The target, an acetyltransferase from Lactobacillaceae: MKIISTRSLNSTIYQDSLKIRQKVFVQEQHVPNDLEIDEHENDCCYYVLYNEKLPLATARTYVTSDGGWHIQRVAVLQPYRQQGYARQVLKYIEQQALKQQIPYLVLGAQDQAQGFYLKLGFKVNGPQYLDAGIKHHEMIKSLPK

The starting binder, an antibody Fv: VH: DVQLKQSGPGLVQPSQSLSITCTVSGFSLTNYEVHWVRQSPGKGLEWLGVINPGGSTNYNAAFISRLTISKDNSKSQVFFKMNSLQANDTGIYYCGRESISVGMDYWGQGTSVTVSS VL: DIQMTQTTSSLSASLGDRVTISCRASQDIFNFLNWYQQKPDGTVKLLIYYASRLYSGVPSRFSGSGSGTDYSLTISNLEQEDIATYFCQQDLYLPYTFGGGTKLEIK

This is the structural model for those sequences.
Amino acid sequence: MKIISTRSLNSTIYQDSLKIRQKVFVQEQHVPNDLEIDEHENDCCYYVLYNEKLPLATARTYVTSDGGWHIQRVAVLQPYRQQGYARQVLKYIEQQALKQQIPYLVLGAQDQAQGFYLKLGFKVNGPQYLDAGIKHHEMIKSLPK
Amino acid sequence: DVQLKQSGPGLVQPSQSLSITCTVSGFSLTNYEVHWVRQSPGKGLEWLGVINPGGSTNYNAAFISRLTISKDNSKSQVFFKMNSLQANDTGIYYCGRESISVGMDYWGQGTSVTVSS
Amino acid sequence: DIQMTQTTSSLSASLGDRVTISCRASQDIFNFLNWYQQKPDGTVKLLIYYASRLYSGVPSRFSGSGSGTDYSLTISNLEQEDIATYFCQQDLYLPYTFGGGTKLEIK
Repeated sequence: MKIISTRSLNSTIYQDSLKIRQKVFVQEQHVPNDLEIDEHENDCCYYVLYNEKLPLATARTYVTSDGGWHIQRVAVLQPYRQQGYARQVLKYIEQQALKQQIPYLVLGAQDQAQGFYLKLGFKVNGPQYLDAGIKHHEMIKSLPK
Repeated sequence: DVQLKQSGPGLVQPSQSLSITCTVSGFSLTNYEVHWVRQSPGKGLEWLGVINPGGSTNYNAAFISRLTISKDNSKSQVFFKMNSLQANDTGIYYCGRESISVGMDYWGQGTSVTVSS
Repeated sequence: DIQMTQTTSSLSASLGDRVTISCRASQDIFNFLNWYQQKPDGTVKLLIYYASRLYSGVPSRFSGSGSGTDYSLTISNLEQEDIATYFCQQDLYLPYTFGGGTKLEIK
């Protein structure tokens, strides 16, 4: 298992990330095509977990206005879910954030996934909201130092 | 040995239904999507829909009212059914496998369908 | 829906020639562009995926390039077996859409 990241939209890593996003959010969850690819594409770091050459899971990070990282687009291809791959991607992001002295991680969690993020040390931060018709809460994890 | 083999009628009368079975070998339907594409003289290649590994489907909006794609994972079979055929539905219908980050890398042999009265 | 345009519908060339087939998307498709070869018998094969990646087993005389909305397939050193129709396809946005095809003949 290997996690590779990129900031380049010309990278094969971005290509694999975007295809995972298309499969999960557009094909499976029916998010409109024009909402999945957004104004932040050039502003993110993209992470993909590979089994050898097979891309299985992805996330992206965006730097917040006060220097934290916002984690977005967490997705695992349907056949490979419930095998710890999303957890591996998020732990890798946390390790990179610690190395760069990032003060916190923040994300919008679907309410049905809240327990997963609680086990990773995130806390609910704010009221419920809707995103693409799905109930969410913002969740935050403060990082040491 | 990845293969997709198609069966089904070649001649269909107007207003009748088209049924094609795509039997796959060399891979599992629980791991790969199967897409359907047709080729017609008037419109060239058209994507019709997909059945995902978990069994969910997406259809081209132009066909959604009369198209059903289903599968039986244990039999390695994907079923395509399109209702209310008209003359402009004449063409060659293909099933194909898509691998993640690689397009449709294996196609069935095609089913030639003629709709005539 | 994303319109895919191949302005050249047919092309005639000699053995050993280098040819380029163009494809244009109606909007940015982020290099999600595949090239397919359809032989006269109807057999369809994937040649190039993600704009420029050569599919396993495809001869190296095939190459793809481009980005954004403009893409091309190049066939160097044409061989007799290259008689076929070539289609581009985007596979980022649903529905997937295809170009109209470019029929290649060897004179």

The site centred on a helical stretch of the target bearing Gln15, Asp16, Leu18, Lys19, Lys23 and Gln27. The heavy-chain domain (VH) also reached Pro55 and the loop from Leu77 to Pro79, while the light-chain domain (VL) extended to Asn33 and Ile37. Binder residues are labelled VH or VL and numbered sequentially along each chain; unlabelled residues belong to the target.

All structures and binding effects here were predicted by computation, and none is an experimental finding. Each variant was built on, and compared with, the best design so far, called the template.

## VH E33R

VH Glu33, in CDR-H1, lay against Lys23, formed a salt bridge with it and hydrogen-bonded to Gln27. After E33R, the binder showed a large predicted loss in affinity relative to the template. No reliable binding mode emerged. Charge reversal probably turned an attraction to Lys23 into a repulsion.

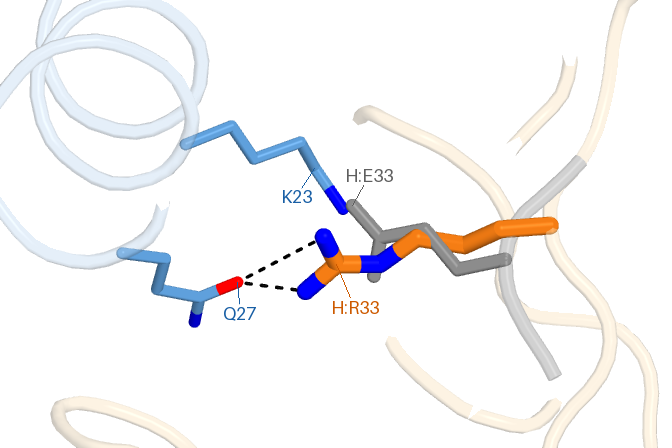
VH E33R beside Lys23 and Gln27, with the old side chain in gray, the new one in orange and target residues in blue. Each close-up shows one of several predicted models, with close polar atoms joined by dashes; the text goes by what most predictions agree on, which may be fewer bonds.

## VH I100G

VH Ile100, in CDR-H3, rested against Lys19, Lys23, Pro55 and Leu77. With I100G, the modelled association deteriorated sharply, and the binder had no credible placement. Lysine stems are hydrocarbon, so these residues offered a nonpolar surface that glycine presumably left uncovered.

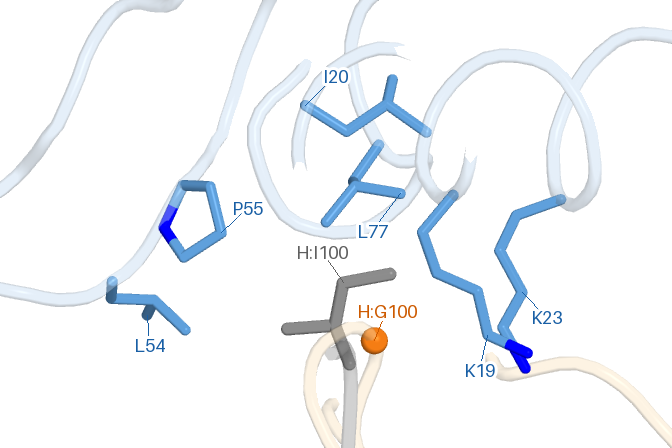
VH I100G among Lys19, Ile20, Lys23, Leu54, Pro55 and Leu77.

## VH I100P + VL Y93G

VH Ile100 was replaced again, together with VL Tyr93 of CDR-L3, which contacted Asn33 and Ile37. For this variant, predicted affinity was lower than the template's.

VH Pro100 only grazed Leu54 and Leu77, and VL Gly93 only brushed Gln22, Val26 and Asn33. VL Arg53 gained a hydrogen bond to Gln15, but VH Glu33 and VH Asn52 lost theirs to Gln27, and VL Phe30 left Leu18. Thinner packing at either substituted position could have been responsible.

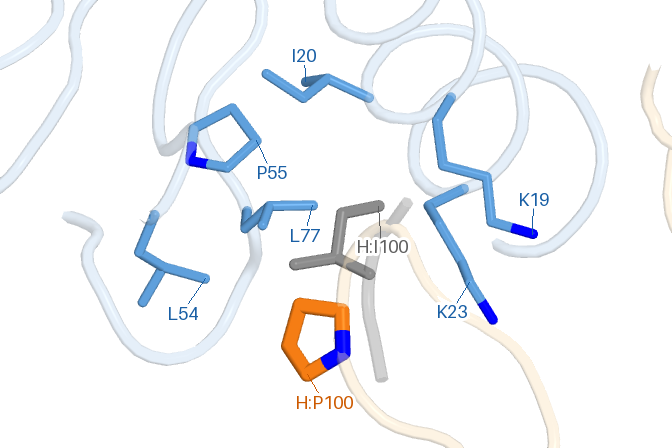
VH I100P with Lys19, Ile20, Lys23, Leu54, Pro55 and Leu77.

## VH I100L

Leucine, an isomer of isoleucine, took the place of VH Ile100 against the two lysines, Pro55 and Leu77. After I100L, a large loss in affinity was predicted, and the complex could not be modelled with confidence. Hydrophobicity alone was apparently insufficient: isoleucine branches nearer the backbone, which may have suited both the surface and the loop's shape.

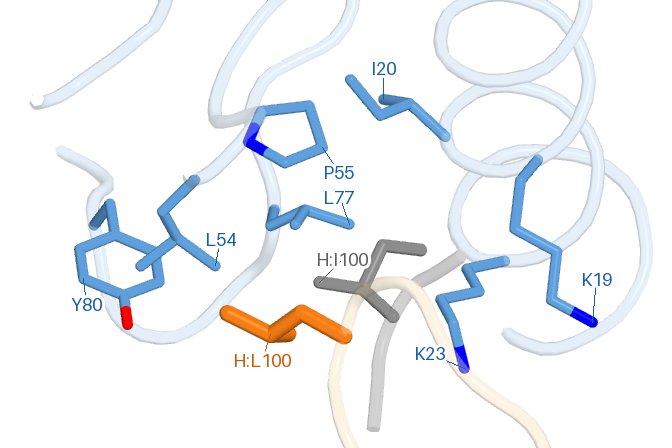
VH I100L with Lys19, Ile20, Lys23, Leu54, Pro55, Leu77 and Tyr80.

## VH N58R + VL R53K

VH Asn58, in CDR-H2, lay against Gln27 and hydrogen-bonded to its backbone and to His30. VL Arg53, in CDR-L2, touched Thr12. With N58R + R53K, the modelled association improved, and this variant became the template.

VH Arg58 kept only the backbone bond to Gln27, and VL Lys53 lightly touched Gln15. The binder also shifted on the target. VH Thr30 gained a backbone hydrogen bond to Tyr80, VH Asn31 met Leu54, and VH Asn52 exchanged its bond to Gln27 for one to Gln78. VH Glu33 lost its packing against Lys23 and its bond to Gln27. The benefit may have come from this repositioning, though neither substitution could be credited alone.

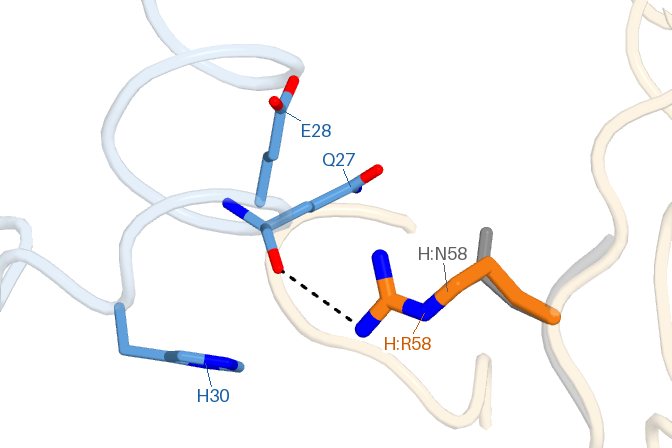
VH N58R near Gln27, Glu28 and His30, with the old binder superposed on the new pose.

## VH N31H + P53R

In the new template, VH Asn31 contacted Leu54, and VH Pro53 of CDR-H2 lay against Pro79 and Tyr80. Predicted affinity for N31H + P53R was far lower, with no dependable arrangement of the complex. Both replacements were bulkier, and either might have crowded this largely nonpolar patch.

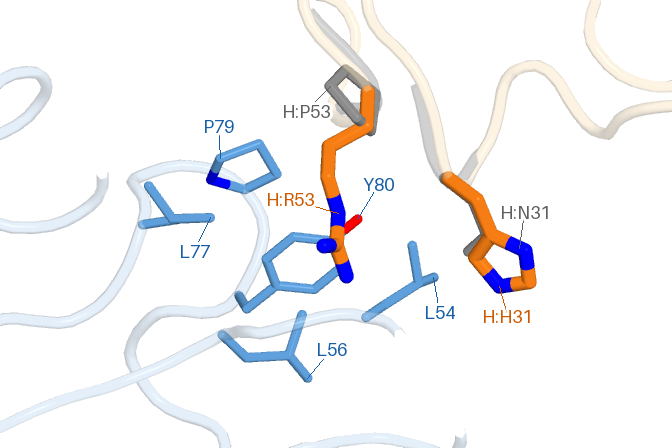
VH N31H + P53R near Leu54, Leu56, Leu77, Pro79 and Tyr80, with the variant superposed on the template's pose.

## VH P53R

Here VH Pro53, the partner of Pro79 and Tyr80, was changed alone. After P53R, the binder showed a large predicted loss in affinity and again lacked a reliable pose. This substitution was therefore enough to account for the preceding result. A compact, rigid proline probably fitted the two target rings better than a long, charged side chain.

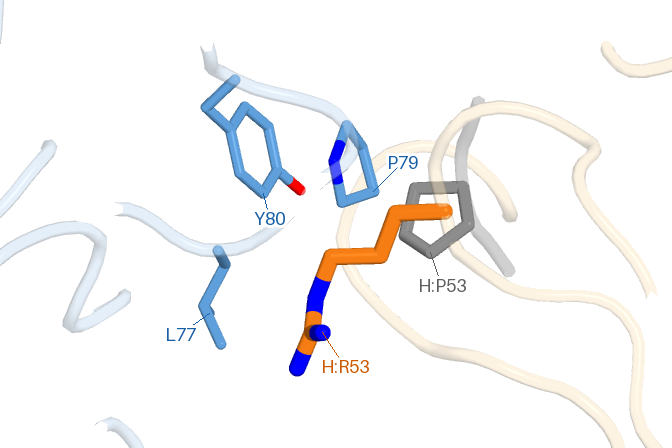
VH P53R near Leu77, Pro79 and Tyr80, with the variant superposed on the template's pose.

## VL F32E + L92F

VL Phe32, in CDR-L1, covered Leu18 and Gln22. VL Leu92, in CDR-L3, contacted Gln22 and Asn33 and made backbone hydrogen bonds to Gln22 and Gln27. With F32E + L92F, the modelled association deteriorated severely, leaving no trustworthy complex. Burying a charge near Leu18 or forcing a ring against Gln22 could each have been costly.

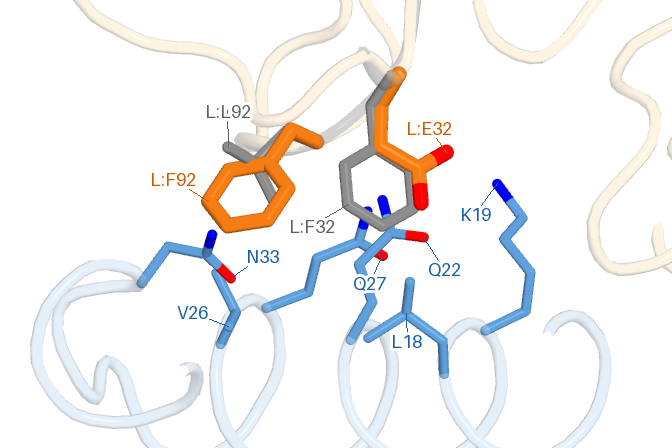
VL F32E + L92F near Leu18, Lys19, Gln22, Val26, Gln27 and Asn33, with the variant superposed on the template's pose.

## VH Y32N + E98D

VH Tyr32, in CDR-H1, rested on Leu54, and VH Glu98, in CDR-H3, formed a salt bridge with Lys23. The doubly substituted variant had lower predicted affinity than the template.

Neither new residue held a steady contact. VH Ile100 also lost Lys19 and Pro55, and VH Ser101 lost its hydrogen bond to Asp16. Both replacements were shorter and may simply have fallen out of reach, although aspartate preserved the charge.

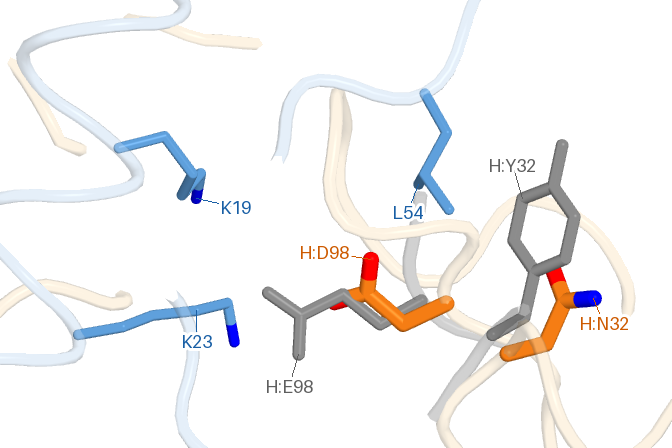
VH Y32N + E98D with Lys19, Lys23 and Leu54.

## VH I100Q + VL D91T

VH Ile100 now lay against Lys19, Lys23 and Pro55. VL Asp91, in CDR-L3, formed a salt bridge with Lys19 and backbone hydrogen bonds to Gln22 and Gln27. After I100Q + D91T, predicted affinity fell steeply, and no convincing pose remained. A polar amide on nonpolar surface was a plausible cause, but this pair alone could not separate that from the removal of the acid.

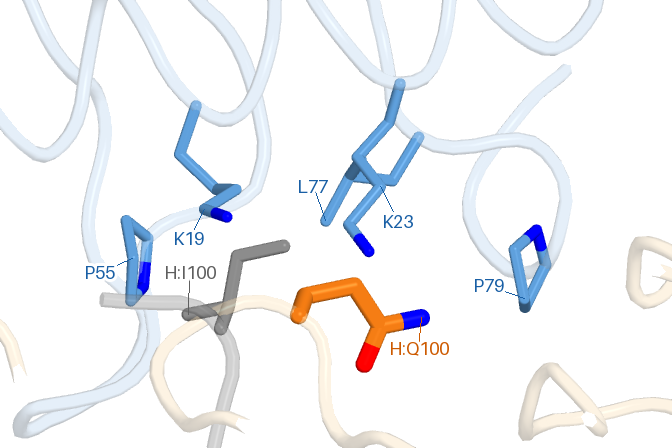
VH I100Q with Lys19, Lys23, Pro55, Leu77 and Pro79.

## VH I100S + VL F32N

Small polar residues replaced VH Ile100, on the lysines and Pro55, and VL Phe32, on Leu18 and Gln22. With I100S + F32N, the modelled association deteriorated greatly, and the binder's position became uncertain. Given the other results at VH position 100, serine might have sufficed to cause this, so little could be concluded about the asparagine.

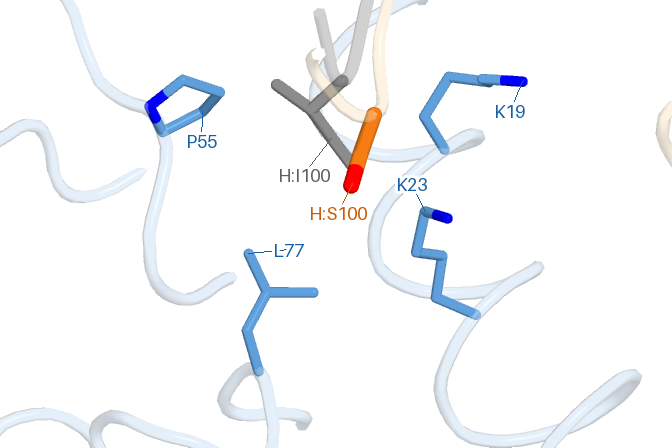
VH I100S near Lys19, Lys23, Pro55 and Leu77, with the variant superposed on the template's pose.

## VH R58N + VL F30N

VH Arg58, bonded to the Gln27 backbone, reverted to asparagine, while VL Phe30 of CDR-L1, lying on Asn33 and Asp34, also became asparagine. Predicted affinity was far lower than the template's, and no pose was well supported. The starting design had bound in the model with VH Asn58, which cast suspicion on the loss of the ring, although the reversion may have contributed.

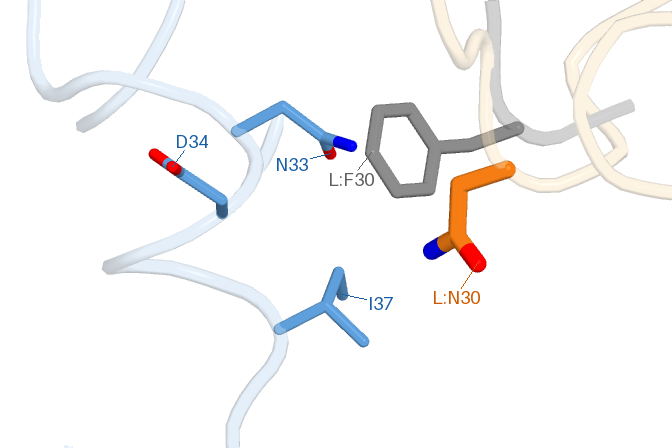
VL F30N with Asn33, Asp34 and Ile37.

## VL F32Y

This substitution added a hydroxyl to VL Phe32, the ring against Leu18 and Gln22. After F32Y, the binder showed a large predicted loss in affinity and could not be placed reliably. The contacts offered no clear explanation; perhaps a rigid ring could not steer the added group into free space.

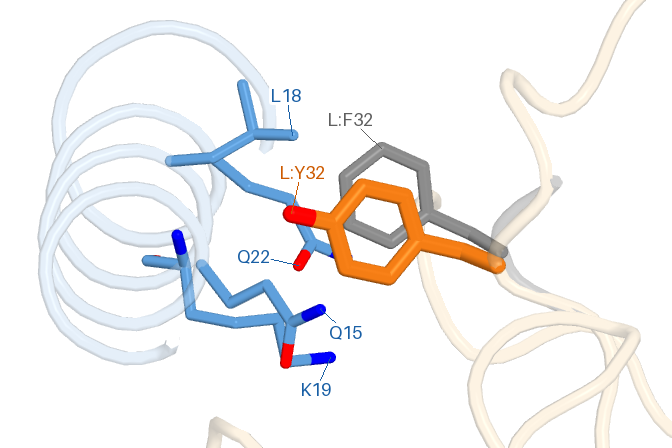
VL F32Y near Gln15, Leu18, Lys19 and Gln22, with the variant superposed on the template's pose.

## VL D91T

VL Asp91, with its salt bridge to Lys19 and backbone bonds to Gln22 and Gln27, was now changed alone. With D91T, the modelled association improved, and the variant became the template.

VL Thr91 made a backbone hydrogen bond to Lys19. Elsewhere, VH Ile100 regained Leu77, VL Tyr96 bonded to Gln27, and VL Lys53 bonded to the Asn10 backbone. A neutral residue may have been cheaper to bury, or allowed its neighbours to settle better. The result also implicated I100Q in the earlier loss with I100Q + D91T.

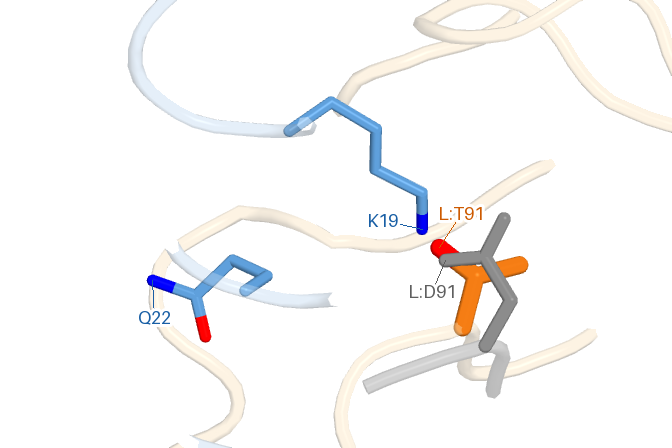
VL D91T with Lys19 and Gln22.

## VH G54V + R58S

In CDR-H2, VH Gly54 made glancing contact with Pro79, and VH Arg58 bonded to the Gln27 backbone. For G54V + R58S, predicted affinity was lower than the template's.

VH Val54 packed against Pro79 and VL Lys53 against Gln15, but VH Ser58 had no lasting contact. The added packing apparently did not repay the lost hydrogen bond, or valine strained a backbone suited to glycine.

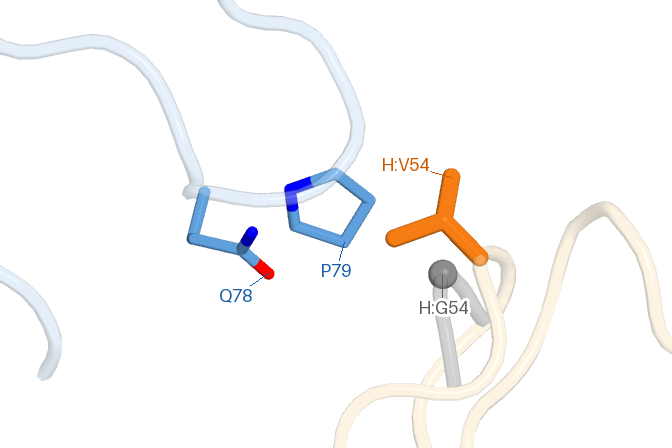
VH G54V with Gln78 and Pro79.

## VL N31K + F32Q

In CDR-L1, VL Asn31 had no steady contact with the target, whereas VL Phe32 covered Leu18 and Gln22. After N31K + F32Q, the binder showed a predicted gain in affinity and became the template.

VL Gln32 kept the contact with Gln22 and hydrogen-bonded to Lys19, while VL Lys31 stayed clear of the target and VL Lys53 lost its bond to Asn10. Glutamine was the likelier contributor, though it was not tested alone. It is more flexible than tyrosine, longer than asparagine and, unlike glutamate, neutral, but those residues had been tried before D91T changed the surroundings of Lys19.

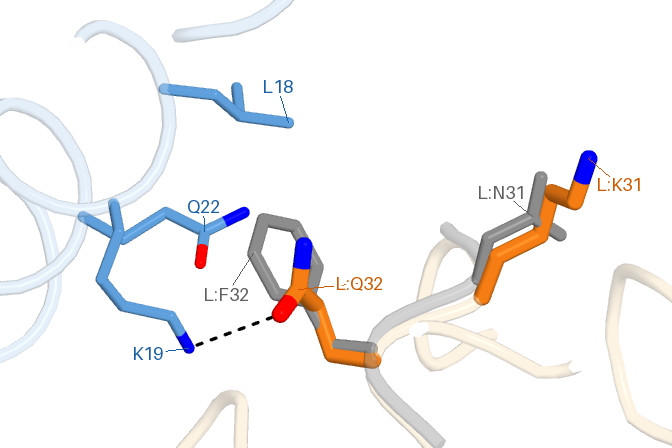
VL N31K + F32Q with Leu18, Lys19 and Gln22.

## VL F30R

Arginine replaced the VL Phe30 ring on Asn33 and Asp34. With F30R, the modelled association deteriorated sharply.

VL Arg30 contacted Ile37 instead and formed no salt bridge with Asp34. VL Thr91 gained a hydrogen bond to Lys19, but VL Tyr96 lost its bond to Gln27. Together with the asparagine variant, this suggested that the position needed a broad nonpolar face, despite its polar partners.

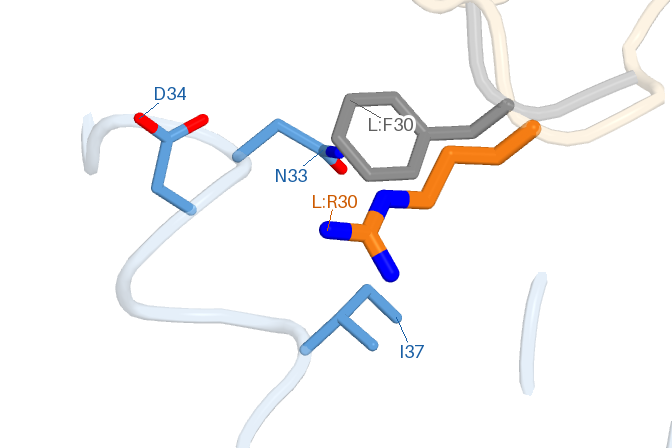
VL F30R with Asn33, Asp34 and Ile37.

## The resulting design

The best design carried VH N58R and VL N31K + F32Q + R53K + D91T. It had a confidently modelled interface and was predicted to bind far better than the starting Fv.

Its sequence: VH: DVQLKQSGPGLVQPSQSLSITCTVSGFSLTNYEVHWVRQSPGKGLEWLGVINPGGSTRYNAAFISRLTISKDNSKSQVFFKMNSLQANDTGIYYCGRESISVGMDYWGQGTSVTVSS VL: DIQMTQTTSSLSASLGDRVTISCRASQDIFKQLNWYQQKPDGTVKLLIYYASKLYSGVPSRFSGSGSGTDYSLTISNLEQEDIATYFCQQTLYLPYTFGGGTKLEIK

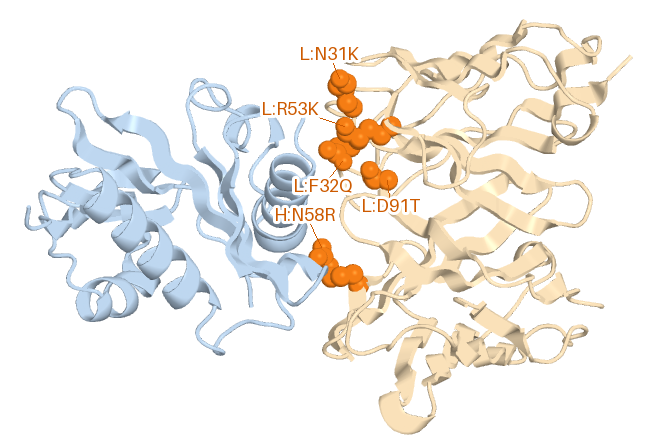
The whole final complex, with the target in pale blue, the binder in pale orange and side chains differing from the start as orange spheres.

The predictions favored treating the target's two lysines differently. Lys23 was best served by the acids VH Glu33 and VH Glu98, whereas Lys19 was suited by neutral hydrogen-bonding partners, VL Gln32 and the backbone of VL Thr91. The stems of both lysines, with Pro55 and Leu77, called for VH Ile100, which no replacement matched.

Around this centre, the models favored rings on the flanks: VH Pro53 against Pro79 and Tyr80, and VL Phe30 against Asn33 and Asp34. On less direct evidence, they also favored VH Tyr32 on Leu54, VL Leu92 and VL Tyr93 around Gln22, Val26 and Asn33, and VH Arg58 reaching the Gln27 backbone. They argued against a positive charge facing Lys23, arginine in place of VH Pro53 or VL Phe30, and shortened side chains at established contacts. Even conservative exchanges, such as VH I100L and VL F32Y, were predicted to be costly.